Mutations in a minibinder designed against an ABM domain-containing protein

The target was an ABM domain-containing protein from Actinomycetes.

Target sequence: MVVFVNKLTLIGAAEDLESRYAKVAEYMRTRPGLVSYVLSRSQKDPSTYYNIAEWTDEESFRAALQEPEFRSRLDRLTGVIKGEPHLTEPVLRYDAAN

Starting binder sequence: ARRRRRRREEEEDEDEIERRLRFLIEYYYEYTDDMWLGYLVDTVYYYYRRLRRAGPEGRRRLLREVEEEIEEALSYLFSLMARRRRR

This is the structural model for those sequences.
């Protein structure tokens, strides 16, 4: 399992971020291996967002990047945010069971 | 020793890959307003780590894949740099 973290800094309109990110998320939801995702806004600095997504494995994450649909939707975020993507390996993890 | 020329050539190729990767990382932080460059850099690291783990037989194929990904990322970076100069 891997966790993707992208630190996003707003440089355009927040409305554009929310609408265009939703389109990226719509695409990602159809990809094999996506387990969960969240787009969170920093309370201390509202111009900062964190996209956090859990994938079953790195190969599934990389395969999702290969489709032209991903690039097409991602390109519409250029000029709206700055990104600092990091694919990470969990070193400590807890899941509360229901 | 002389029969190890092919091995030394592979080591030189890997050294060049490492130099280009360091150049890519150095400039990446100046262009984080372009979302795609970040994903390209992350993809280069994915193939580079696989190269580092490969056995001798798979290593040559992965060398070509890493070289291709680095060239794509650098080409894209240079296009961003050219656009930035006009501003």
């Amino acid at each position: 399992m891997v966790v993707f973290v992208n630190k996003l800094t707003l440089i355009g309109a927040a409305e554009d971020l929310e609408s265009r990110y939703a389109k990226v998320a719509e695409y990602m939801r159809t990809r094999p291996g996506l387990v969960s995702y969240v787009l969170s806004r920093s309370q201390k600095d509202p111009s900062t967002y964190y996209n956090i997504a859990e994938w079953t494995d790195e190969e599934s994450f990389r395969a999702a990047l290969q489709e032209p649909e991903f690039r097409s939707r991602l390109d519409r975020l250029t000029g709206v945010i700055k990104g600092e993507p990091h694919l990470t390996e969990p070193v400590l993890r807890y899941d509360a069971a229901n | 020793a002389r029969r190890r020329r092919r091995r030394r050539e592979e080591e030189e190729d890997e050294d060049e890959i490492e130099r280009r990767l360091r150049f890519l990382i150095e400039y990446y932080y100046e262009y984080t307003d372009d979302m795609w460059l970040g994903y390209l850099v992350d993809t280069v690291y994915y193939y580079y780590r696989r190269l580092r783990r490969a056995g001798p037989e798979g290593r040559r194929r992965l060398l070509r894949e890493v070289e291709e990904e680095i060239e794509e990322a650098l080409s894209y970076l240079f296009s961003l740099m050219a656009r930035r100069r006009r501003r």

All structures and outcomes described here were computed, and none rests on a measured affinity.

The first variant to consider was p.Thr32Ser/p.Asp42Ala, which raised predicted affinity relative to the starting design. The starting binder could not be placed reliably on the target, whereas the variant adopted a defined position. Its Ser32, in a loop, formed a backbone-to-backbone hydrogen bond with target Gly83, and its Ala42, in the second helix, rested against target Pro85 and His86. Removing a carboxylate may have allowed the helix to settle on this largely nonpolar surface, although the two mutations were not separated. The variant became the reference, the best design so far, on which further mutations were made.

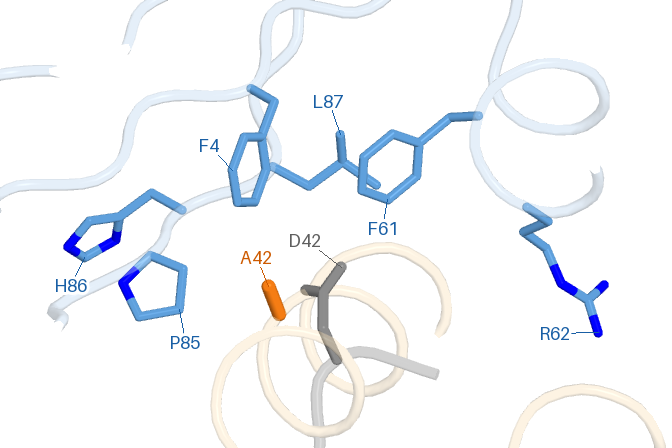
The p.Asp42Ala mutation near target Phe4, Pro85, His86 and Leu87, with the old side chain in gray, the new one in orange and target residues in blue. In every panel, a dashed line is a polar contact in that particular model; the text goes by what most predictions agree on, which may be fewer bonds.

In essence, p.Ser32Glu/p.Tyr39Phe pushed predicted binding downward. In the reference, binder Ser32 had bonded to target Gly83, and Tyr39, in the second helix, had lain among target Phe4, Phe61, Leu65, Phe70 and Leu74. The variant no longer docked convincingly. Either the new charge in the loop or the loss of the tyrosine hydroxyl could have been responsible, and both mutations were discarded.

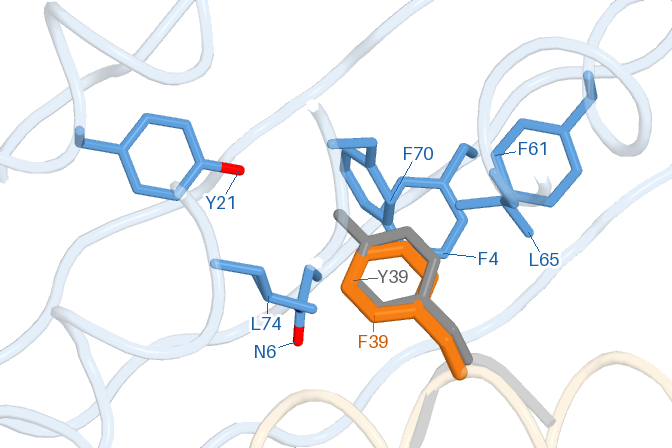
The p.Tyr39Phe mutation among target Phe4, Phe61, Leu65, Phe70 and Leu74.

With p.Tyr46Phe in place, modelled binding stayed about level. Both rings, at this position in the binder's second helix, packed against target Val2, Glu58 and Leu87, suggesting that the hydroxyl contributed little. The reference kept Tyr46.

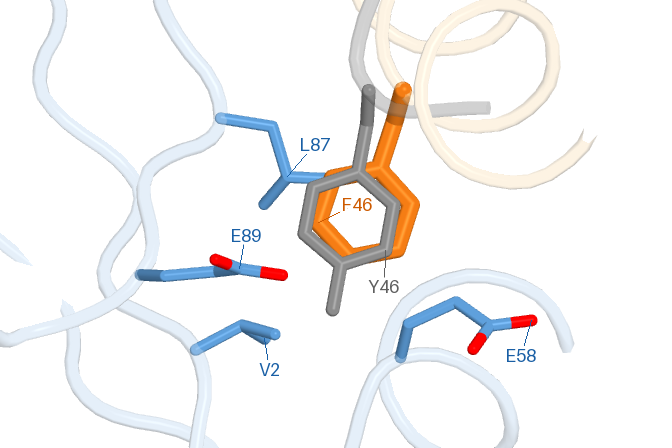
The p.Tyr46Phe mutation beside target Val2, Glu58, Leu87 and Glu89.

Incorporating p.Ala42Asn reduced predicted affinity. Binder Ala42 had fitted against target Pro85 and His86, but with asparagine the model found no dependable binding arrangement. Asparagine resembles the original aspartate in size but is neutral, so charge alone was unlikely to be the difficulty here. The site appeared to suit a small, nonpolar side chain, and alanine was retained.

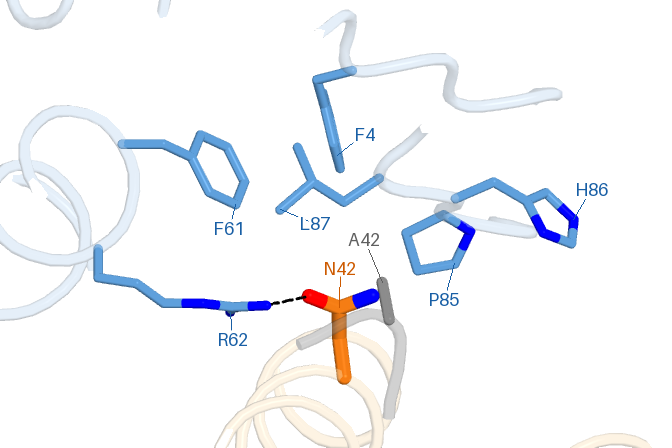
The p.Ala42Asn mutation near target Phe4, Pro85, His86 and Leu87.

Once p.Trp36Gln was introduced, binding was expected to remain close to that of the reference. Trp36, in the binder's second helix, had covered target Leu65, Phe70, Arg71 and Leu74. Glutamine reached only Arg71, while the neighbouring binder Met35 gained contact with target Leu77. The large indole ring was evidently dispensable in the model, but the mutation offered no advantage and was not kept.

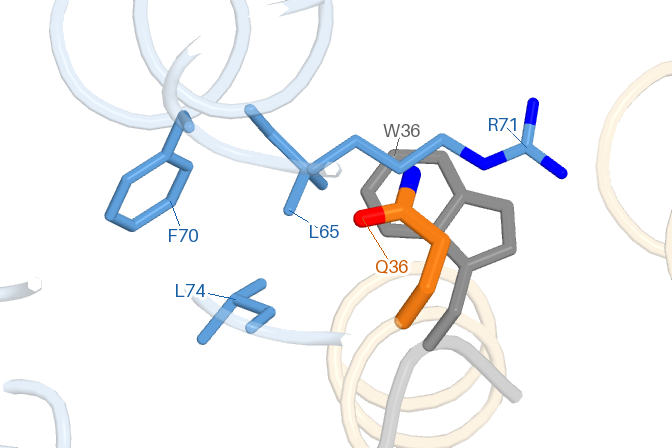
The p.Trp36Gln mutation beside target Leu65, Phe70, Arg71 and Leu74.

The next mutation to consider was p.Trp36Tyr, which raised predicted affinity. Binder Tyr36 preserved the tryptophan's packing on target Leu65, Phe70, Arg71 and Leu74 and added a hydrogen bond to the Leu65 backbone. Binder Met35 again met target Leu77, and binder Asp34 came near the similarly charged target Asp75. Since the Met35 contact had also appeared with glutamine, the likelier source of the gain was an aromatic ring combined with a well-placed hydroxyl. This variant became the reference.

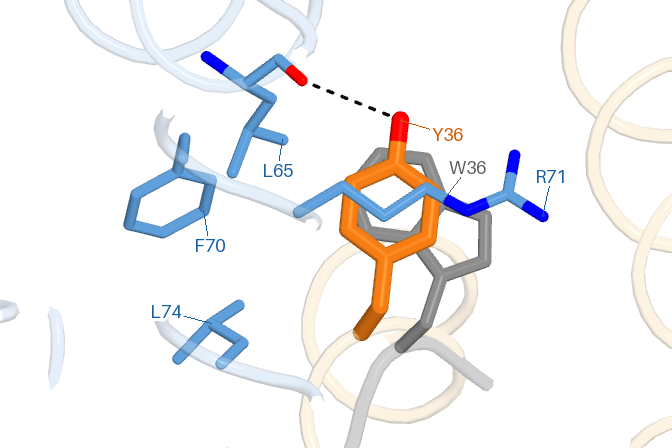
The p.Trp36Tyr mutation beside target Leu65, Phe70, Arg71 and Leu74.

Put simply, p.Thr43Leu moved computed binding upward. Thr43, in the binder's second helix, had touched only target Arg62, whereas leucine also reached Phe61. Binder Arg50 gained a salt bridge with target Glu58, while binder Tyr47 lost its hydrogen bonds to target Glu58 and Arg62. Leucine is more hydrophobic than threonine and better suited to a helix, and its fuller packing, perhaps helped by the salt bridge, seemed to outweigh those losses. It was carried into the new reference.

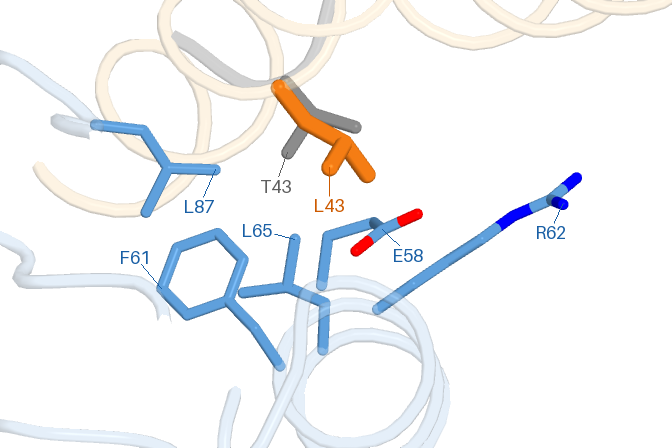
The p.Thr43Leu mutation near target Glu58, Phe61, Arg62, Leu65 and Leu87.

With p.Tyr29Glu present, predicted binding hardly moved. Neither residue at this position in the binder's first helix made persistent contact with the target, which probably explained why so different a side chain was tolerated. The reference was unchanged.

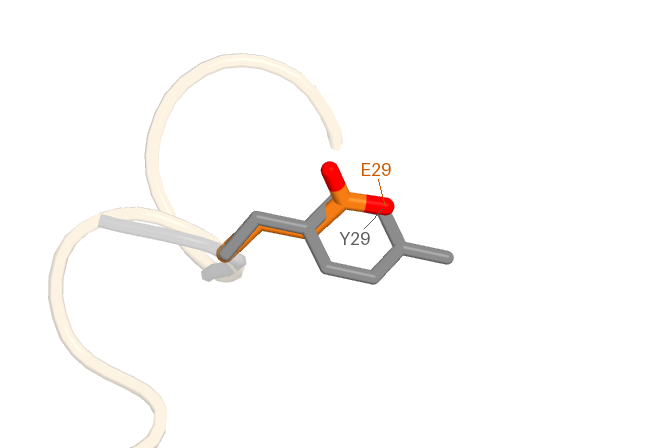
The p.Tyr29Glu mutation, with no target residue near enough to be drawn.

Incorporating p.Tyr46Phe, this time into the reference carrying Tyr36 and Leu43, did not appreciably alter predicted affinity. The binder's phenylalanine kept the contacts with target Val2, Glu58 and Leu87 and also touched Glu89. Again the ring appeared to suffice without its hydroxyl, and Tyr46 remained.

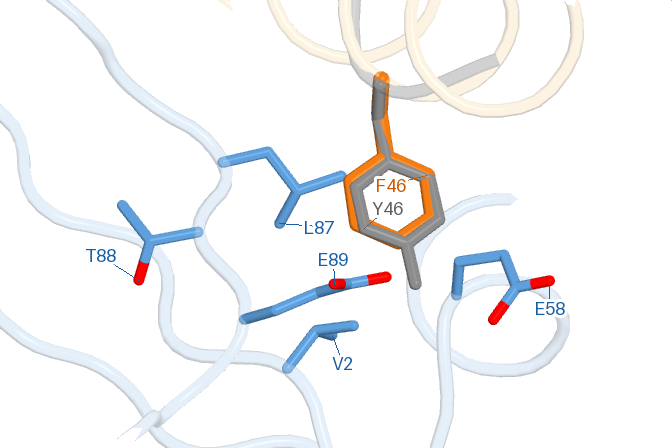
The p.Tyr46Phe mutation near target Val2, Glu58, Leu87, Thr88 and Glu89.

Once p.Asp33Thr/p.Tyr47Phe was introduced, binding was expected to decrease. Binder Asp33, in the loop, had only grazed target Ile11, Leu77, Thr78, Gly79, Ile81 and Lys82, whereas threonine settled against Lys82. At binder position 47, in the second helix, both rings lay against target Glu58. Elsewhere, binder Tyr28 and Met35 lost their packing on target Pro85 and Leu77, respectively, and binder Tyr39 lost a hydrogen bond to target Asn51. These scattered losses suggested a shift in how the binder sat, which could not be assigned to either mutation. Neither was kept.

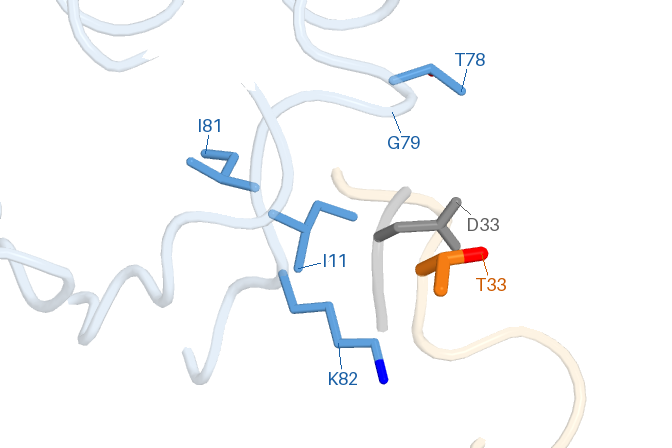
The p.Asp33Thr mutation near target Ile11, Thr78, Gly79, Ile81 and Lys82.

Consideration then passed to p.Ser32Tyr/p.Tyr47Glu, which lowered predicted affinity. Binder Tyr32 retained the backbone bond to target Gly83 and added packing on Lys82. Binder Glu47 formed a salt bridge with target Arg62 but, still lying against target Glu58, brought two negative charges together. Binder Leu43 gained contact with Glu58, while binder Tyr39 lost its bond to target Asn51 and binder Glu69 no longer rested on Arg62. Repulsion may have offset the salt bridge, although a cost from the bulkier loop residue could not be excluded. The reference stood.

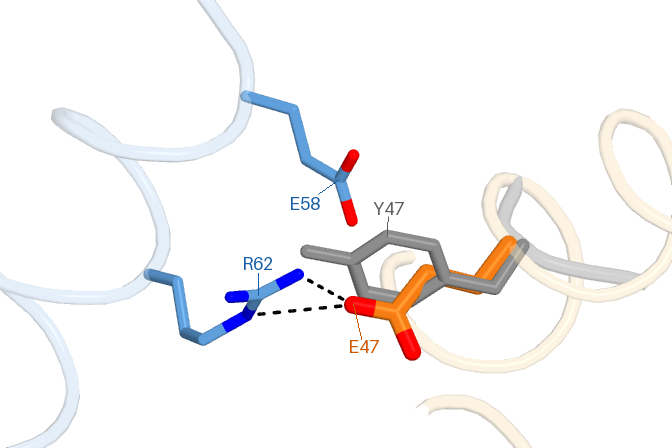
The p.Tyr47Glu mutation beside target Glu58 and Arg62.

In essence, p.Val41Ile pushed modelled binding neither up nor down. Although this position belonged to the binder's second helix, neither side chain engaged the target consistently. A salt bridge appeared between binder Glu68 and target Arg62 without evident benefit, and valine was retained.

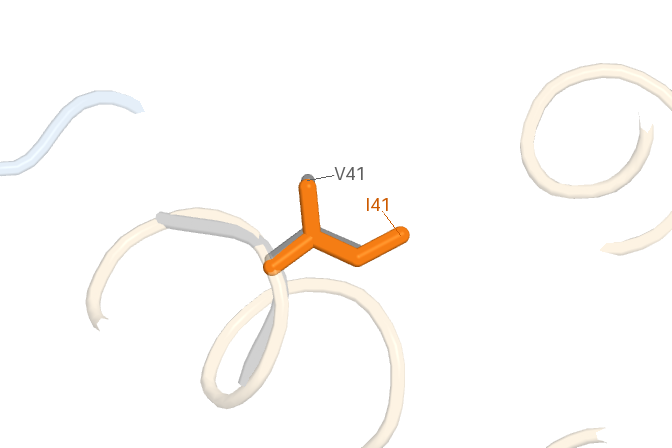
The p.Val41Ile mutation, with no target residue within drawing range.

With p.Met35Gln/p.Tyr39Ser in place, predicted binding rose. Binder Met35, in the second helix, had packed on target Leu8, Leu74, Leu77 and Ile81. Glutamine kept Leu77 and Ile81 and formed a hydrogen bond with target Asn6. Binder Tyr39 had contacted target Phe4, Phe61, Leu65, Phe70 and Leu74 and bonded to Asn51, whereas serine touched only Leu65. Binder Leu43 extended its packing to target Leu65 and Leu87, and binder Tyr36 lost its bond to the Leu65 backbone. Removing the bulky ring may have let the helix seat differently, with the glutamine amide supplying a polar anchor, but the individual contributions were unknown. Both mutations entered the reference.

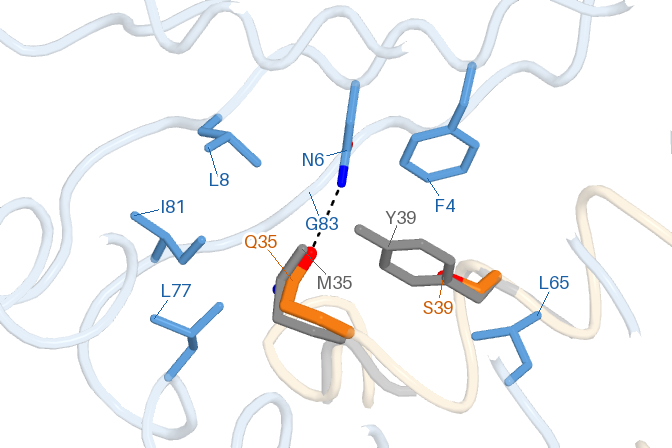
The p.Met35Gln/p.Tyr39Ser mutations near target Phe4, Asn6, Leu8, Leu65, Leu77 and Ile81.

Incorporating p.Asp34Glu sharply reduced predicted affinity. Binder Asp34, in the loop just before the second helix, had been close to the like charge of target Asp75, and with glutamate the binder could no longer be positioned with confidence. The longer side chain might have worsened that repulsion or disturbed the start of the helix, which aspartate often caps, but the contacts did not explain so large an effect. Asp34 was retained.

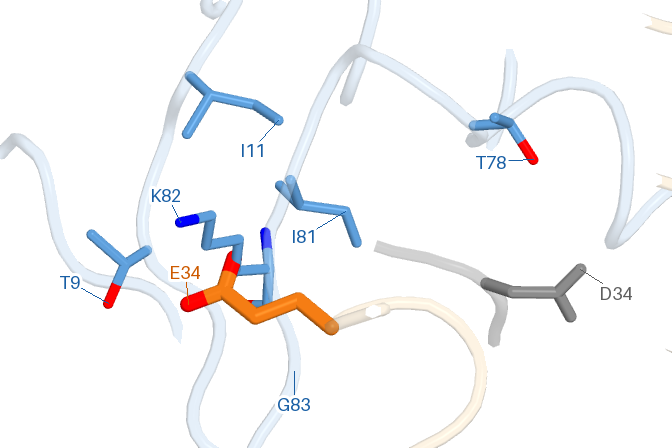
The p.Asp34Glu variant laid onto the pose of the reference, near target Thr9, Ile11, Thr78, Ile81, Lys82 and Gly83.

Once p.Glu57Gly was introduced, binding was expected to stay roughly level. This binder loop position had no lasting contact with the target in either form, and neither the lost charge nor the added flexibility seemed to matter. The mutation was not adopted.

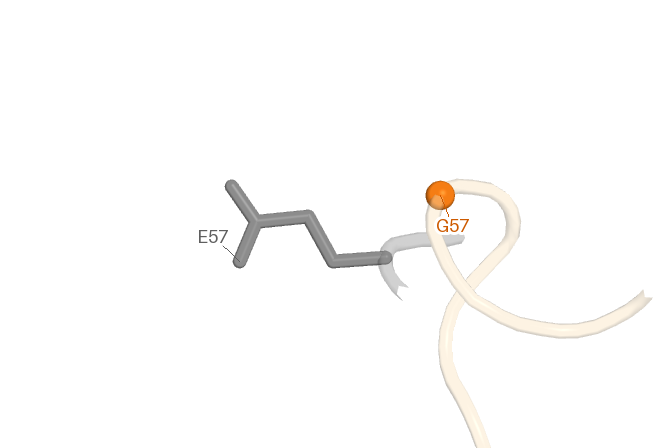
The p.Glu57Gly mutation, with no target residue close enough to appear.

A further mutation to consider was p.Ser79Glu, which neither raised nor lowered predicted affinity appreciably. At this position in the binder's third helix, glutamate, like serine, found no stable partner on the target. The reference kept serine.

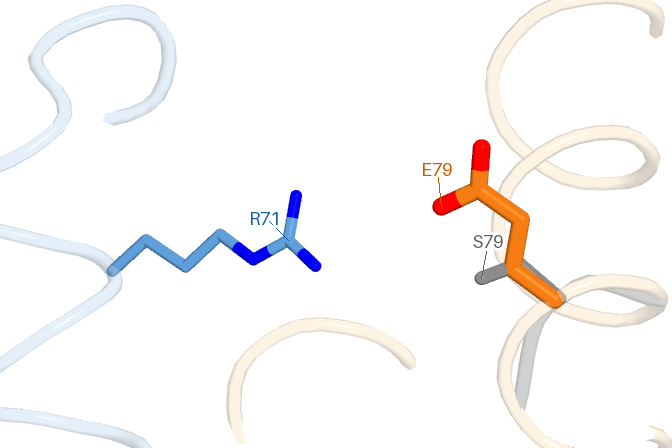
The p.Ser79Glu mutation shown with target Arg71.

Put simply, p.Tyr36Arg/p.Ala42Val drove computed binding downward. Binder Tyr36 had packed on target Leu65, Arg71 and Leu74. Arginine lost the leucines and, although it formed a salt bridge with target Asp75, placed its positive charge beside Arg71. Binder Val42 pressed against target Phe4, Pro85, His86 and Leu87, which Ala42 had only brushed. Binder Tyr46 gained a hydrogen bond to target Glu89 and binder Glu72 a salt bridge with Arg71, but binder Leu43 lost target Leu87. Because glutamine had earlier shed the leucine contacts without penalty, repulsion at position 36 or crowding at position 42 seemed the likelier cause. Neither mutation was kept.

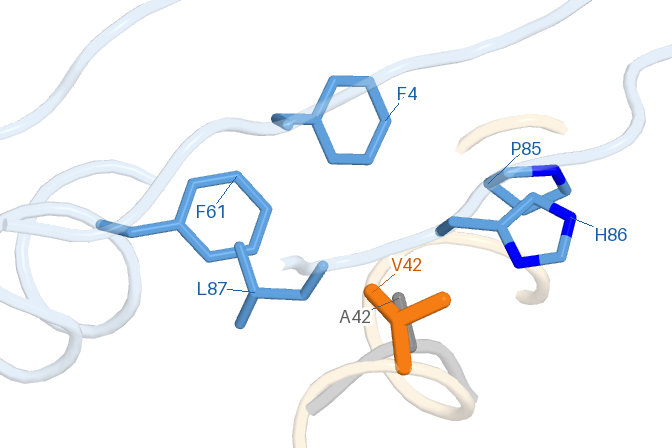
The p.Ala42Val mutation near target Phe4, Phe61, Pro85, His86 and Leu87.

The best design overall was therefore p.Thr32Ser/p.Met35Gln/p.Trp36Tyr/p.Tyr39Ser/p.Asp42Ala/p.Thr43Leu. It was predicted to bind far better than the starting design, and its interface was modelled with confidence.

Final binder sequence: ARRRRRRREEEEDEDEIERRLRFLIEYYYEYSDDQYLGSLVALVYYYYRRLRRAGPEGRRRLLREVEEEIEEALSYLFSLMARRRRR

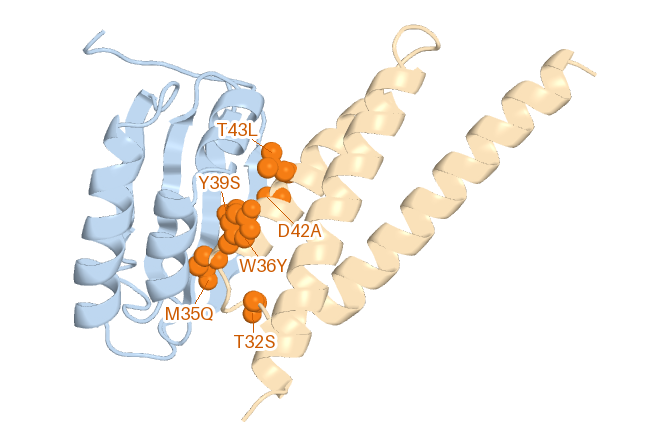
The whole final complex, with the target in pale blue, the binder in pale orange and the side chains that differ from the start as orange spheres.

Taken together, the predictions favored a binder that laid its second helix across the target's hydrophobic surface. They preferred tyrosine at binder position 36, against target Leu65, Arg71 and Leu74, a residue as small as alanine at 42, facing Pro85 and His86, and leucine at 43, against Phe61, Arg62, Leu65 and Leu87. Either tyrosine or phenylalanine served at 46, on target Val2, Glu58 and Leu87. Glutamine at 35, bonded to target Asn6, and serine at 39 were favored as a pair. At one end of this surface, binder Tyr28 and Ser32 bonded to the backbone of target Gly83. At the other, binder Tyr47 lay on target Glu58 and Arg62, and binder Arg50, Arg53 and Glu69 formed salt bridges with target Glu58, Glu89 and Arg62, respectively.

The predictions disfavored a larger, polar residue at binder position 42 and, most strongly, the lengthening of Asp34 to glutamate. Less certainly, since the evidence came from paired mutations, they argued against glutamate or tyrosine at 32 and against salt bridges that also brought like charges together, as with glutamate at 47 or arginine at 36. The mutations tried at positions 29, 41, 57 and 79, which had no sustained contact with the target, offered no predicted gain.